Designing a minibinder for a nucleotidyltransferase family protein

The binder covers a patch of helices and neighbouring strand on a nucleotidyltransferase family protein from Coriobacteriia. Leucines and threonines lie on this surface among both basic and acidic side chains.

Target sequence: MANSFESSLGGHVGPKDLTDTLGHRASRVLGIGELRQIIVPLARRRRIASVSIFGSYARGEADADSDIDILVDRGGGKLTRILGLGTEVERATGKTVDIYDISELMPGPFREAVLREKFDL

Starting minibinder, 85 residues: MSLKEVVENQFQVTEAEALRVLDELEKYAEAGLSEGPETEEARFFYENLKELIKEAREGFEEGDPEALDDFIGIVKRVLRFEAAQ

A model of the two together, with the target as the first chain:
Amino acid sequence: MANSFESSLGGHVGPKDLTDTLGHRASRVLGIGELRQIIVPLARRRRIASVSIFGSYARGEADADSDIDILVDRGGGKLTRILGLGTEVERATGKTVDIYDISELMPGPFREAVLREKFDL
Amino acid sequence: MSLKEVVENQFQVTEAEALRVLDELEKYAEAGLSEGPETEEARFFYENLKELIKEAREGFEEGDPEALDDFIGIVKRVLRFEAAQ
């Protein structure tokens, strides 16, 4: 079979599933279970206990080009702690990540929408 | 080096280069505040960016092994803010 998403030829290792994991993530919509498996361990290493998604992934409207929008409650300390988490998630998924701590959500309609739609991981 | 180039070359960015970029981002944030941000969201962004820059400098000064990853995260935030303008 010629691999029409180009992948079954050149570079296939069998089963091609494992070798293509990172590239495959970048070209498709990631599932919630998959996001949890990637994000929670990375957050835990940074001592971040509360991590949620919001935006198109939380609404079930994500497409292959969608950002992963992450909300964190870091509980205090340096705000930059969450940014490194975002960087690591981008590396693991090939997706663009937008990450905020809850303290960065100024009062108003955006904060209300984020808190209403967030999905805890 | 542009902010997009910083992200594209993130595995080759040195601390010295990162600190220079942080200096420019601080000027950018200060200019945004002094020119009167158009919205409260923009004001909050610039004020928050100044705090992130301070923390990133502290991370480099302390030898934090995660400082470069944190710095890349700051650059990505600025890029996202600019794309939304």
């Amino acid at each position: 079979m010629a691999n029409s998403f180009e992948s079954s030829l050149g570079g296939h290792v069998g089963p091609k599933d494992l070798t293509d994991t990172l590239g495959h993530r970048a070209s498709r919509v990631l599932g919630i279970g998959e996001l949890r498996q990637i994000i929670v361990p990375l957050a835990r290493r940074r001592r971040i206990a509360s991590v949620s998604i919001f935006g198109s992934y939380a609404r079930g409207e994500a497409d292959a080009d969608s950002d992963i929008d992450i909300l964190v409650d870091r509980g205090g300390g340096k705000l930059t702690r969450i940014l490194g988490l975002g960087t690591e998630v981008e590396r693991a998924t090939g997706k663009t990540v937008d990450i905020y701590d809850i303290s960065e959500l100024m009062p108003g309609p955006f904060r209300e929408a984020v808190l209403r739609e967030k999905f805890d991981l | 080096m542009s902010l997009k180039e910083v992200v594209e070359n993130q595995f080759q960015v040195t601390e010295a280069e990162a600190l220079r970029v942080l200096d420019e981002l601080e000027k950018y944030a200060e200019a945004g505040l002094s020119e009167g941000p158009e919205t409260e969201e923009a004001r909050f962004f610039y004020e928050n960016l100044k705090e992130l820059i301070k923390e990133a400098r502290e991370g480099f000064e302390e030898g934090d092994p995660e400082a470069l990853d944190d710095f890349i995260g700051i650059v990505k935030r600025v890029l996202r803010f600019e794309a939304a303008q």

All structures and outcomes here are computed predictions, and none has been checked by experiment.

The binder meets the target mainly through its third and fourth helices, with help from an early loop. Each design is made from the best design so far, initially the starting sequence. Edits always refer to binder residues.

Q: Does E40I/F44L/F81Y cost any predicted binding?

A: No, predicted binding holds about level. On helix 3, L44 keeps the phenylalanine's contact with target M106 but not with target E104, which also loses its hydrogen bond from binder N48. Positions 40 and 81 have little or no target contact before or after. The edits are not kept.

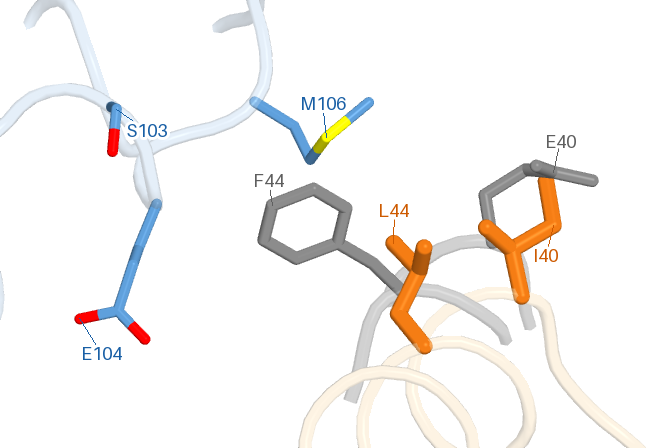
F44L and E40I are shown with target S103, E104 and M106, with old side chains gray, new ones orange and target residues blue. Each close-up shows one of several predicted models, with close polar atoms joined by dashes; the discussion ignores those that don't recur across predictions.

Q: Would F44M/E58F loosen the binder's modelled grip?

A: Yes, the modelled grip loosens greatly. On helix 3, M44 touches target M106 but not E104, as leucine did. F58 cannot replace the glutamate's salt bridge to target K78. Binder E62 loses its bridge to that lysine too, and binder R77 leaves target Y100. Which change matters most is unclear.

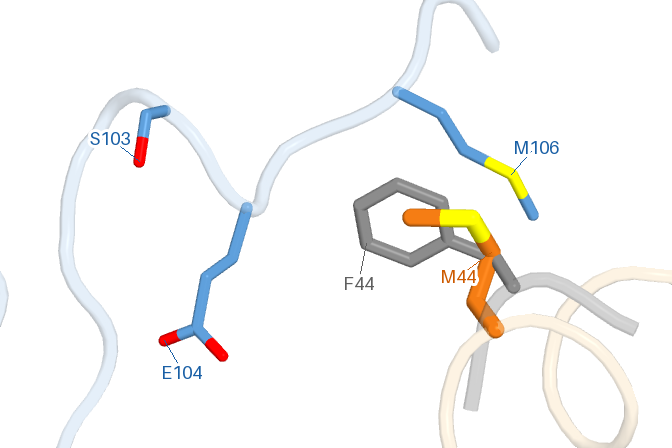
F44M is shown with target S103, E104 and M106.

Q: Does E58L/R77H outperform the best design so far in predicted binding?

A: No, it is predicted to do far worse. On helix 4, R77 lay against target L83 and Y100, hydrogen-bonded to the backbone of target I99 and paired with target E104. The shorter, mostly neutral histidine does none of this, a likely source of the decline. Both salt bridges to target K78 also disappear, as does one from binder R80 to target D67.

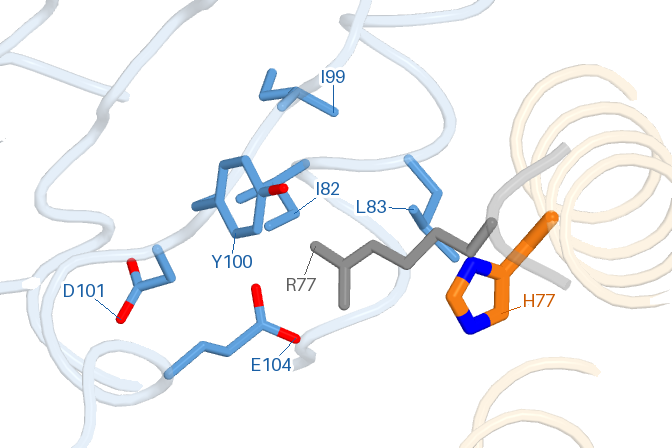
R77H is shown with target L83, I99, Y100 and E104.

Q: Is E55I/A56Y expected to increase affinity?

A: No, a large decrease is expected. E55 on helix 3 rested against target K78, L79 and T80, hydrogen-bonding to the backbone of the last two and to the threonine side chain. Isoleucine has no side-chain oxygen for such bonds and only touches target T80. Y56, like the alanine, just grazes that residue. Binder Q10 and F11 also lose target R91. The missing hydrogen bonds are a plausible cause.

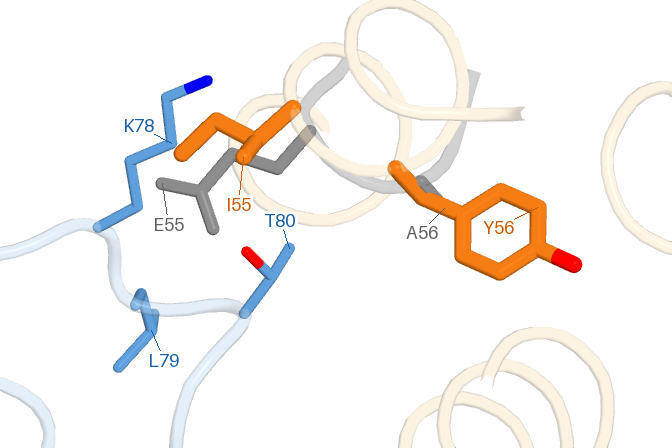
E55I and A56Y are shown with target K78, L79 and T80.

Q: Does F44A/L52A/R80K cost anything in computed binding?

A: No, computed binding improves, and this becomes the best design so far. On helix 3, A44 gives up target E104 and M106, and A52 only brushes target L79, T80 and L83, where the leucine sat. On helix 4, K80 keeps the arginine's salt bridge to target D98 but not those to target D67 and D69. Binder N48 gains contact with target L79, while both bridges to target K78 go. These changes, mostly losses, do not explain the gain, and no single edit can be credited. All three carry forward.

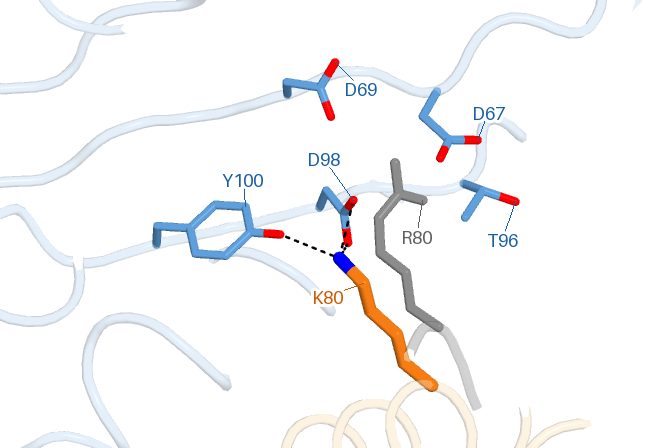
R80K is shown with target D67, D69, T96, D98 and Y100.

Q: If E58T/E66R/D70I were made, would it be expected to lose grip?

A: Yes, its predicted grip is far weaker, and it cannot be placed reliably on the target. E66 and D70 on helix 4 both formed salt bridges with target R46, whereas E58 hardly reached target K78. Putting a positive charge and a hydrocarbon beside the target's arginine probably suits it poorly.

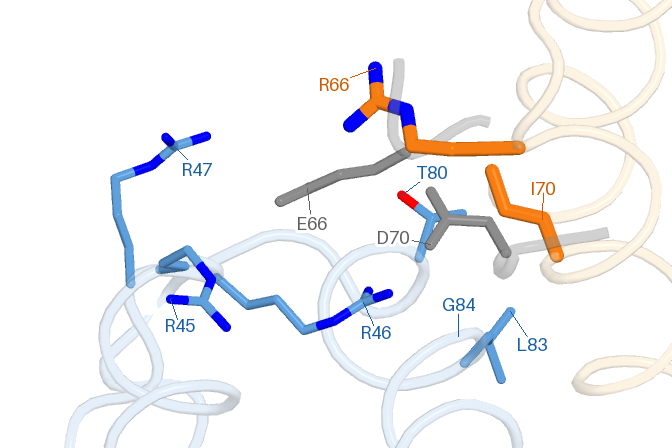
D70I and E66R are shown with target R46, T80 and G84.

Q: Is E51L/E66Y predicted to bind better than the best design so far?

A: No, the two are predicted to perform alike. E51 on helix 3 only skimmed target R74, while L51 rests on target L79. Y66 stays against target R46 without the salt bridge, and binder E58 regains its bridge to target K78. The acid at 66 appears dispensable here, though gains may offset its loss. Neither edit is kept.

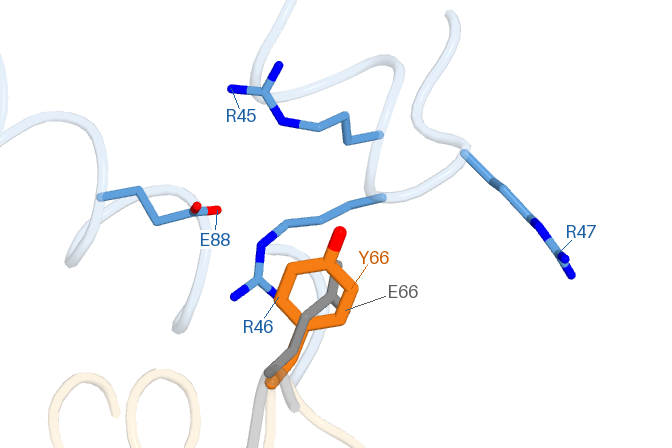
E66Y is shown with target R45, R46, R47 and E88.

Q: Should E55R/D70I raise the predicted affinity?

A: No, predicted affinity falls steeply, with no dependable bound arrangement. Arginine cannot accept the hydrogen bonds that E55 took from the backbone of target L79 and T80, and isoleucine cannot pair with target R46 as D70 did. Either loss could be responsible.

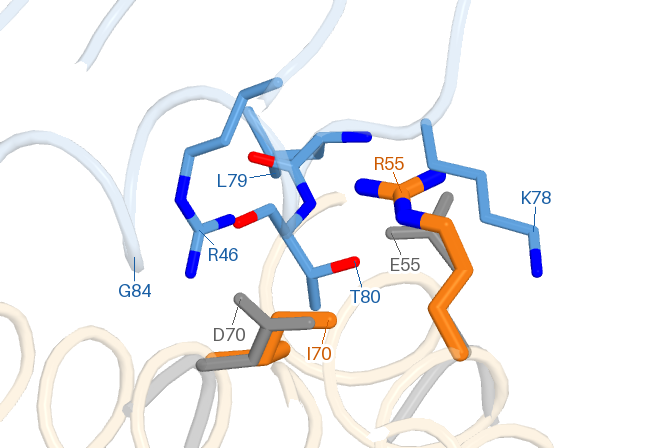
E55R and D70I, laid onto the earlier design's pose, are shown with target R46, K78, L79 and T80.

Q: Does E66Q/D70Q/I74Y carry a cost in predicted binding?

A: Yes, the predicted cost is large, and the binder's position becomes uncertain. Both helix 4 acids facing target R46 become neutral amides, and the side chain at 70 grows longer. I74 lightly touched target T80 and L83, where a bulky tyrosine may not fit. These effects cannot be separated.

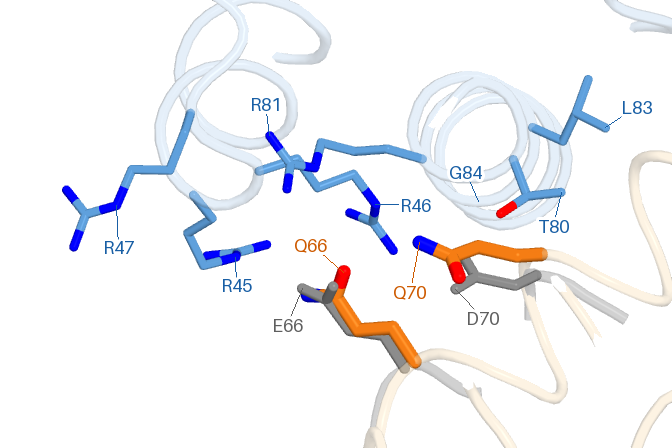
D70Q and E66Q are shown with target R46, T80 and L83.

Q: Would D69F/I72E/K76F weaken the modelled hold on the target?

A: Yes, the modelled hold is much weaker, and no trustworthy complex emerges. On helix 4, D69 and I72 lay against target T87, D69 paired with target R91, and K76 paired with target E90. Two aromatic rings remove those charge pairs while glutamate adds charge at a packing position, which together may spoil the match to this target helix.

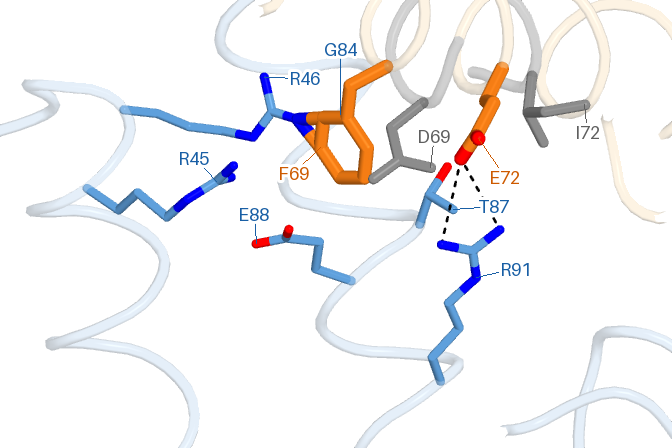
D69F and I72E are shown with target T87, E88 and R91.

Q: Does E58D/E66D/I72S beat the best design so far in computed binding?

A: No, computed binding is about equal. D58 loses a marginal contact with target K78. D66 still touches target R46 but shifts its salt bridge to target R45 and sits near the like charge of target E88. The small S72 scarcely reaches target T87, and binder Q10 loses its hydrogen bond to target R91. These contacts seem adjustable. The edits are not kept.

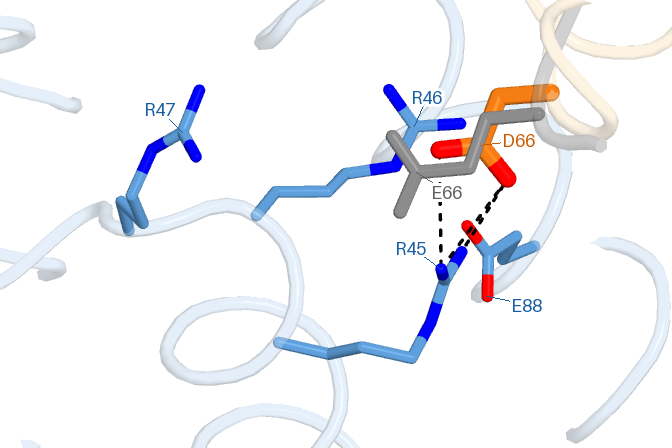
E66D is shown with target R45, R46 and E88.

Q: Is higher affinity expected from E58Y/R77I?

A: No, much lower affinity is expected. Position 58 remains at the fringe of target K78. I77 keeps contact with target L83 but loses the arginine's bond to the target I99 backbone and its bridge to target E104. Together with the histidine variant, this suggests that the arginine's polar tip matters.

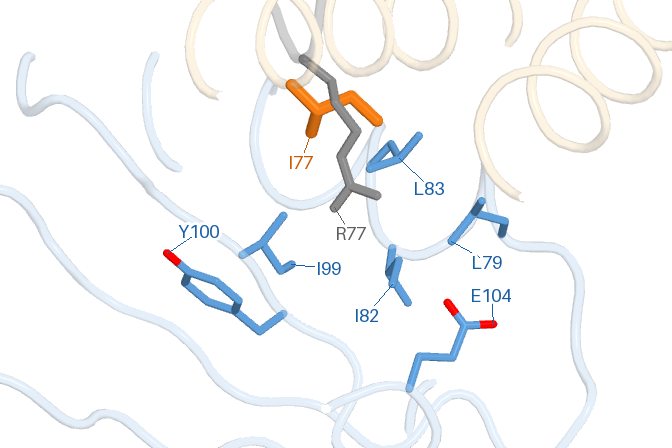
R77I is shown with target L83, I99 and E104.

Q: Does D69Q/D70Q sacrifice any predicted binding?

A: Yes, much predicted binding is lost, and the model finds no convincing placement. The two aspartates paired with target R91 and R46 while sitting against target T87 and T80. Glutamine is both uncharged and longer, so charge, fit or both may be involved.

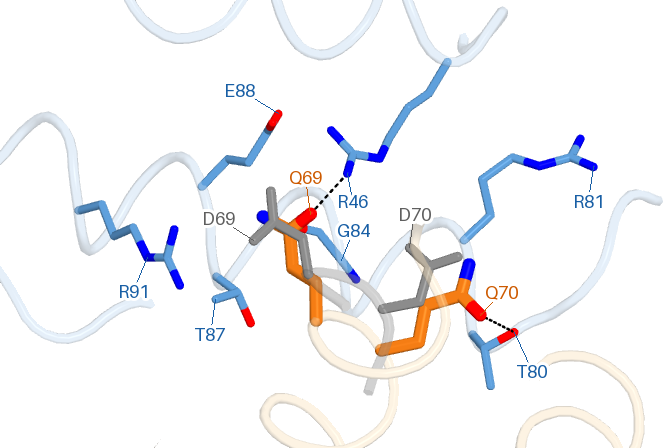
D69Q and D70Q are shown with target R46, T80, T87 and R91.

Q: If D70N/K76L were made, would its predicted grip slacken?

A: No, its predicted grip tightens, making it the best design so far. On helix 4, N70 keeps the aspartate's size and its contact with target T80, and meets target R46 with a hydrogen bond in place of a salt bridge. L76 still lies against target E90, whose salt bridge passes to binder K80. Position 70 evidently can do without a charge here, but neither edit is tested alone. Both carry forward.

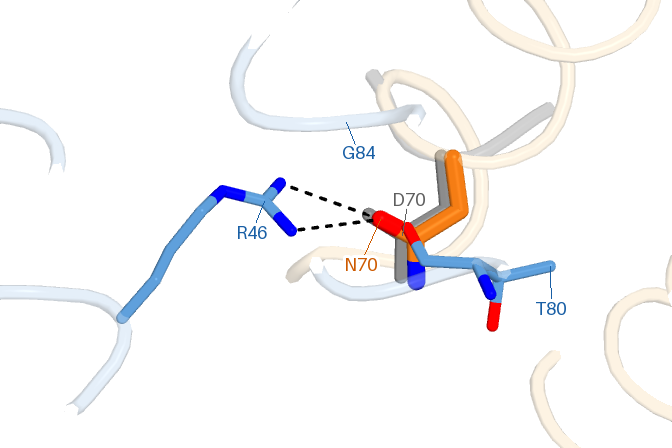
D70N is shown with target R46, T80 and G84.

Q: Does F45H/E82R outperform the best design so far in modelled binding?

A: No, modelled binding is much the same. Neither position 45 on helix 3 nor position 82 on helix 4 has lasting contact with the target, before or after, which probably explains the tolerance. The edits are set aside.

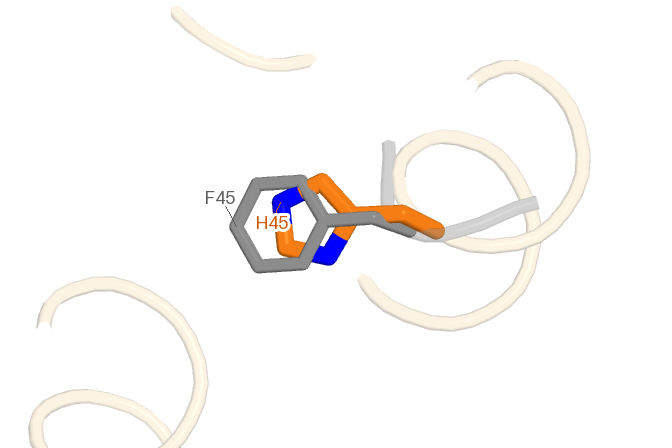
F45H is shown with no target residue close enough to draw.

Q: Is Q10A/E58K/I72V expected to increase affinity?

A: No, a large drop is expected, and the bound structure is unresolved. Alanine removes the loop side chain that hydrogen-bonded to target R91, valine shortens the one against target T87, and lysine reverses the charge that now pairs with target K78. Losing that hydrogen bond and shrinking residue 72 were tolerated earlier, so repulsion between the lysines is a reasonable but unproven explanation.

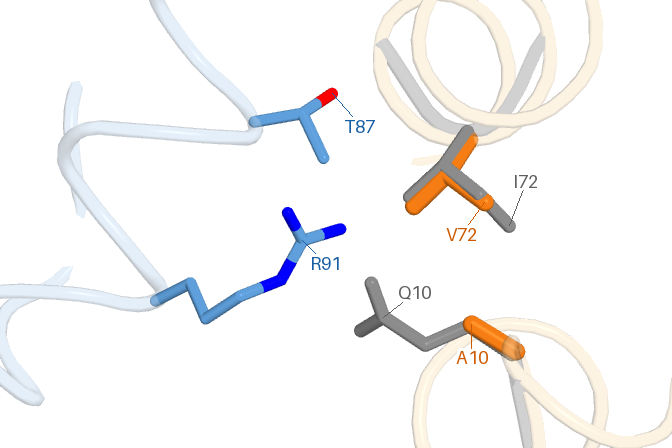
I72V and Q10A, laid onto the earlier design's pose, are shown with target T87 and R91.

Q: Does F11D/V13I/G32A cost any computed binding?

A: No, computed binding stays about level. F11 in the loop leaned on target R91, and D11 makes no lasting contact despite its complementary charge. Position 13 in the loop and position 32 on helix 2 stay off the interface. The aromatic contact seems optional, and the edits are not kept.

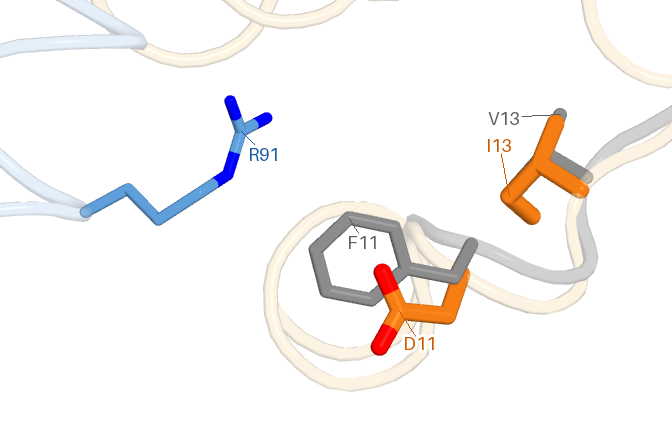
F11D and V13I are shown with target R91.

Q: Would E66K/D69T/L79Y be predicted to lose grip?

A: Yes, its predicted grip loosens sharply, leaving no reliable docking position. On helix 4, K66 puts a positive charge where glutamate paired with target R46, and T69 cannot keep the salt bridge to target R91. Binder L79 had no regular target contact, so the two charge changes are the likelier causes.

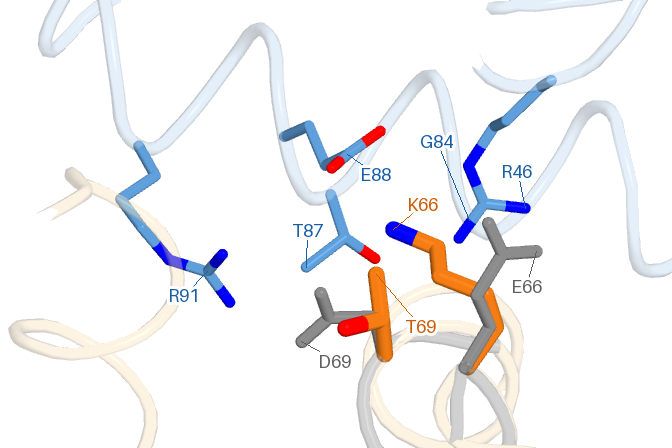
D69T and E66K, laid onto the earlier design's pose, are shown with target R46, T87 and R91.

The best design overall carries F44A/L52A/D70N/K76L/R80K and is predicted to bind far better than the start.

Final sequence: MSLKEVVENQFQVTEAEALRVLDELEKYAEAGLSEGPETEEARAFYENLKEAIKEAREGFEEGDPEALDNFIGIVLRVLKFEAAQ

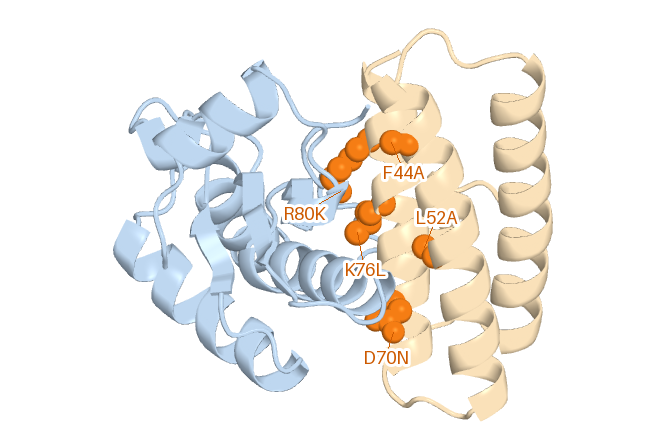
The final complex is shown with the target pale blue, the binder pale orange and side chains that differ from the start as orange spheres.

The predictions favor a binder that hydrogen-bonds to the target's exposed backbone and complements the charges around it. Binder E55 supplies acceptors for target L79 and T80, binder R77 reaches the target I99 backbone and E104, and binder D69 sits on target T87 while pairing with target R91. Every design replacing one of these three fares far worse, though always alongside other edits.

Around them, the favored combination has alanines at binder positions 44 and 52, a short polar asparagine at 70 facing target R46, leucine at 76 against target E90, and lysine at 80 reaching target E90 and the V97 backbone. Binder positions 11, 66 and 72 accept some variation, and changes away from the interface bring no predicted gain. With the same caution about combined edits, the predictions argue against positive charges at binder 58 and 66, which face target K78 and R46, and against isoleucine or glutamine at binder 70.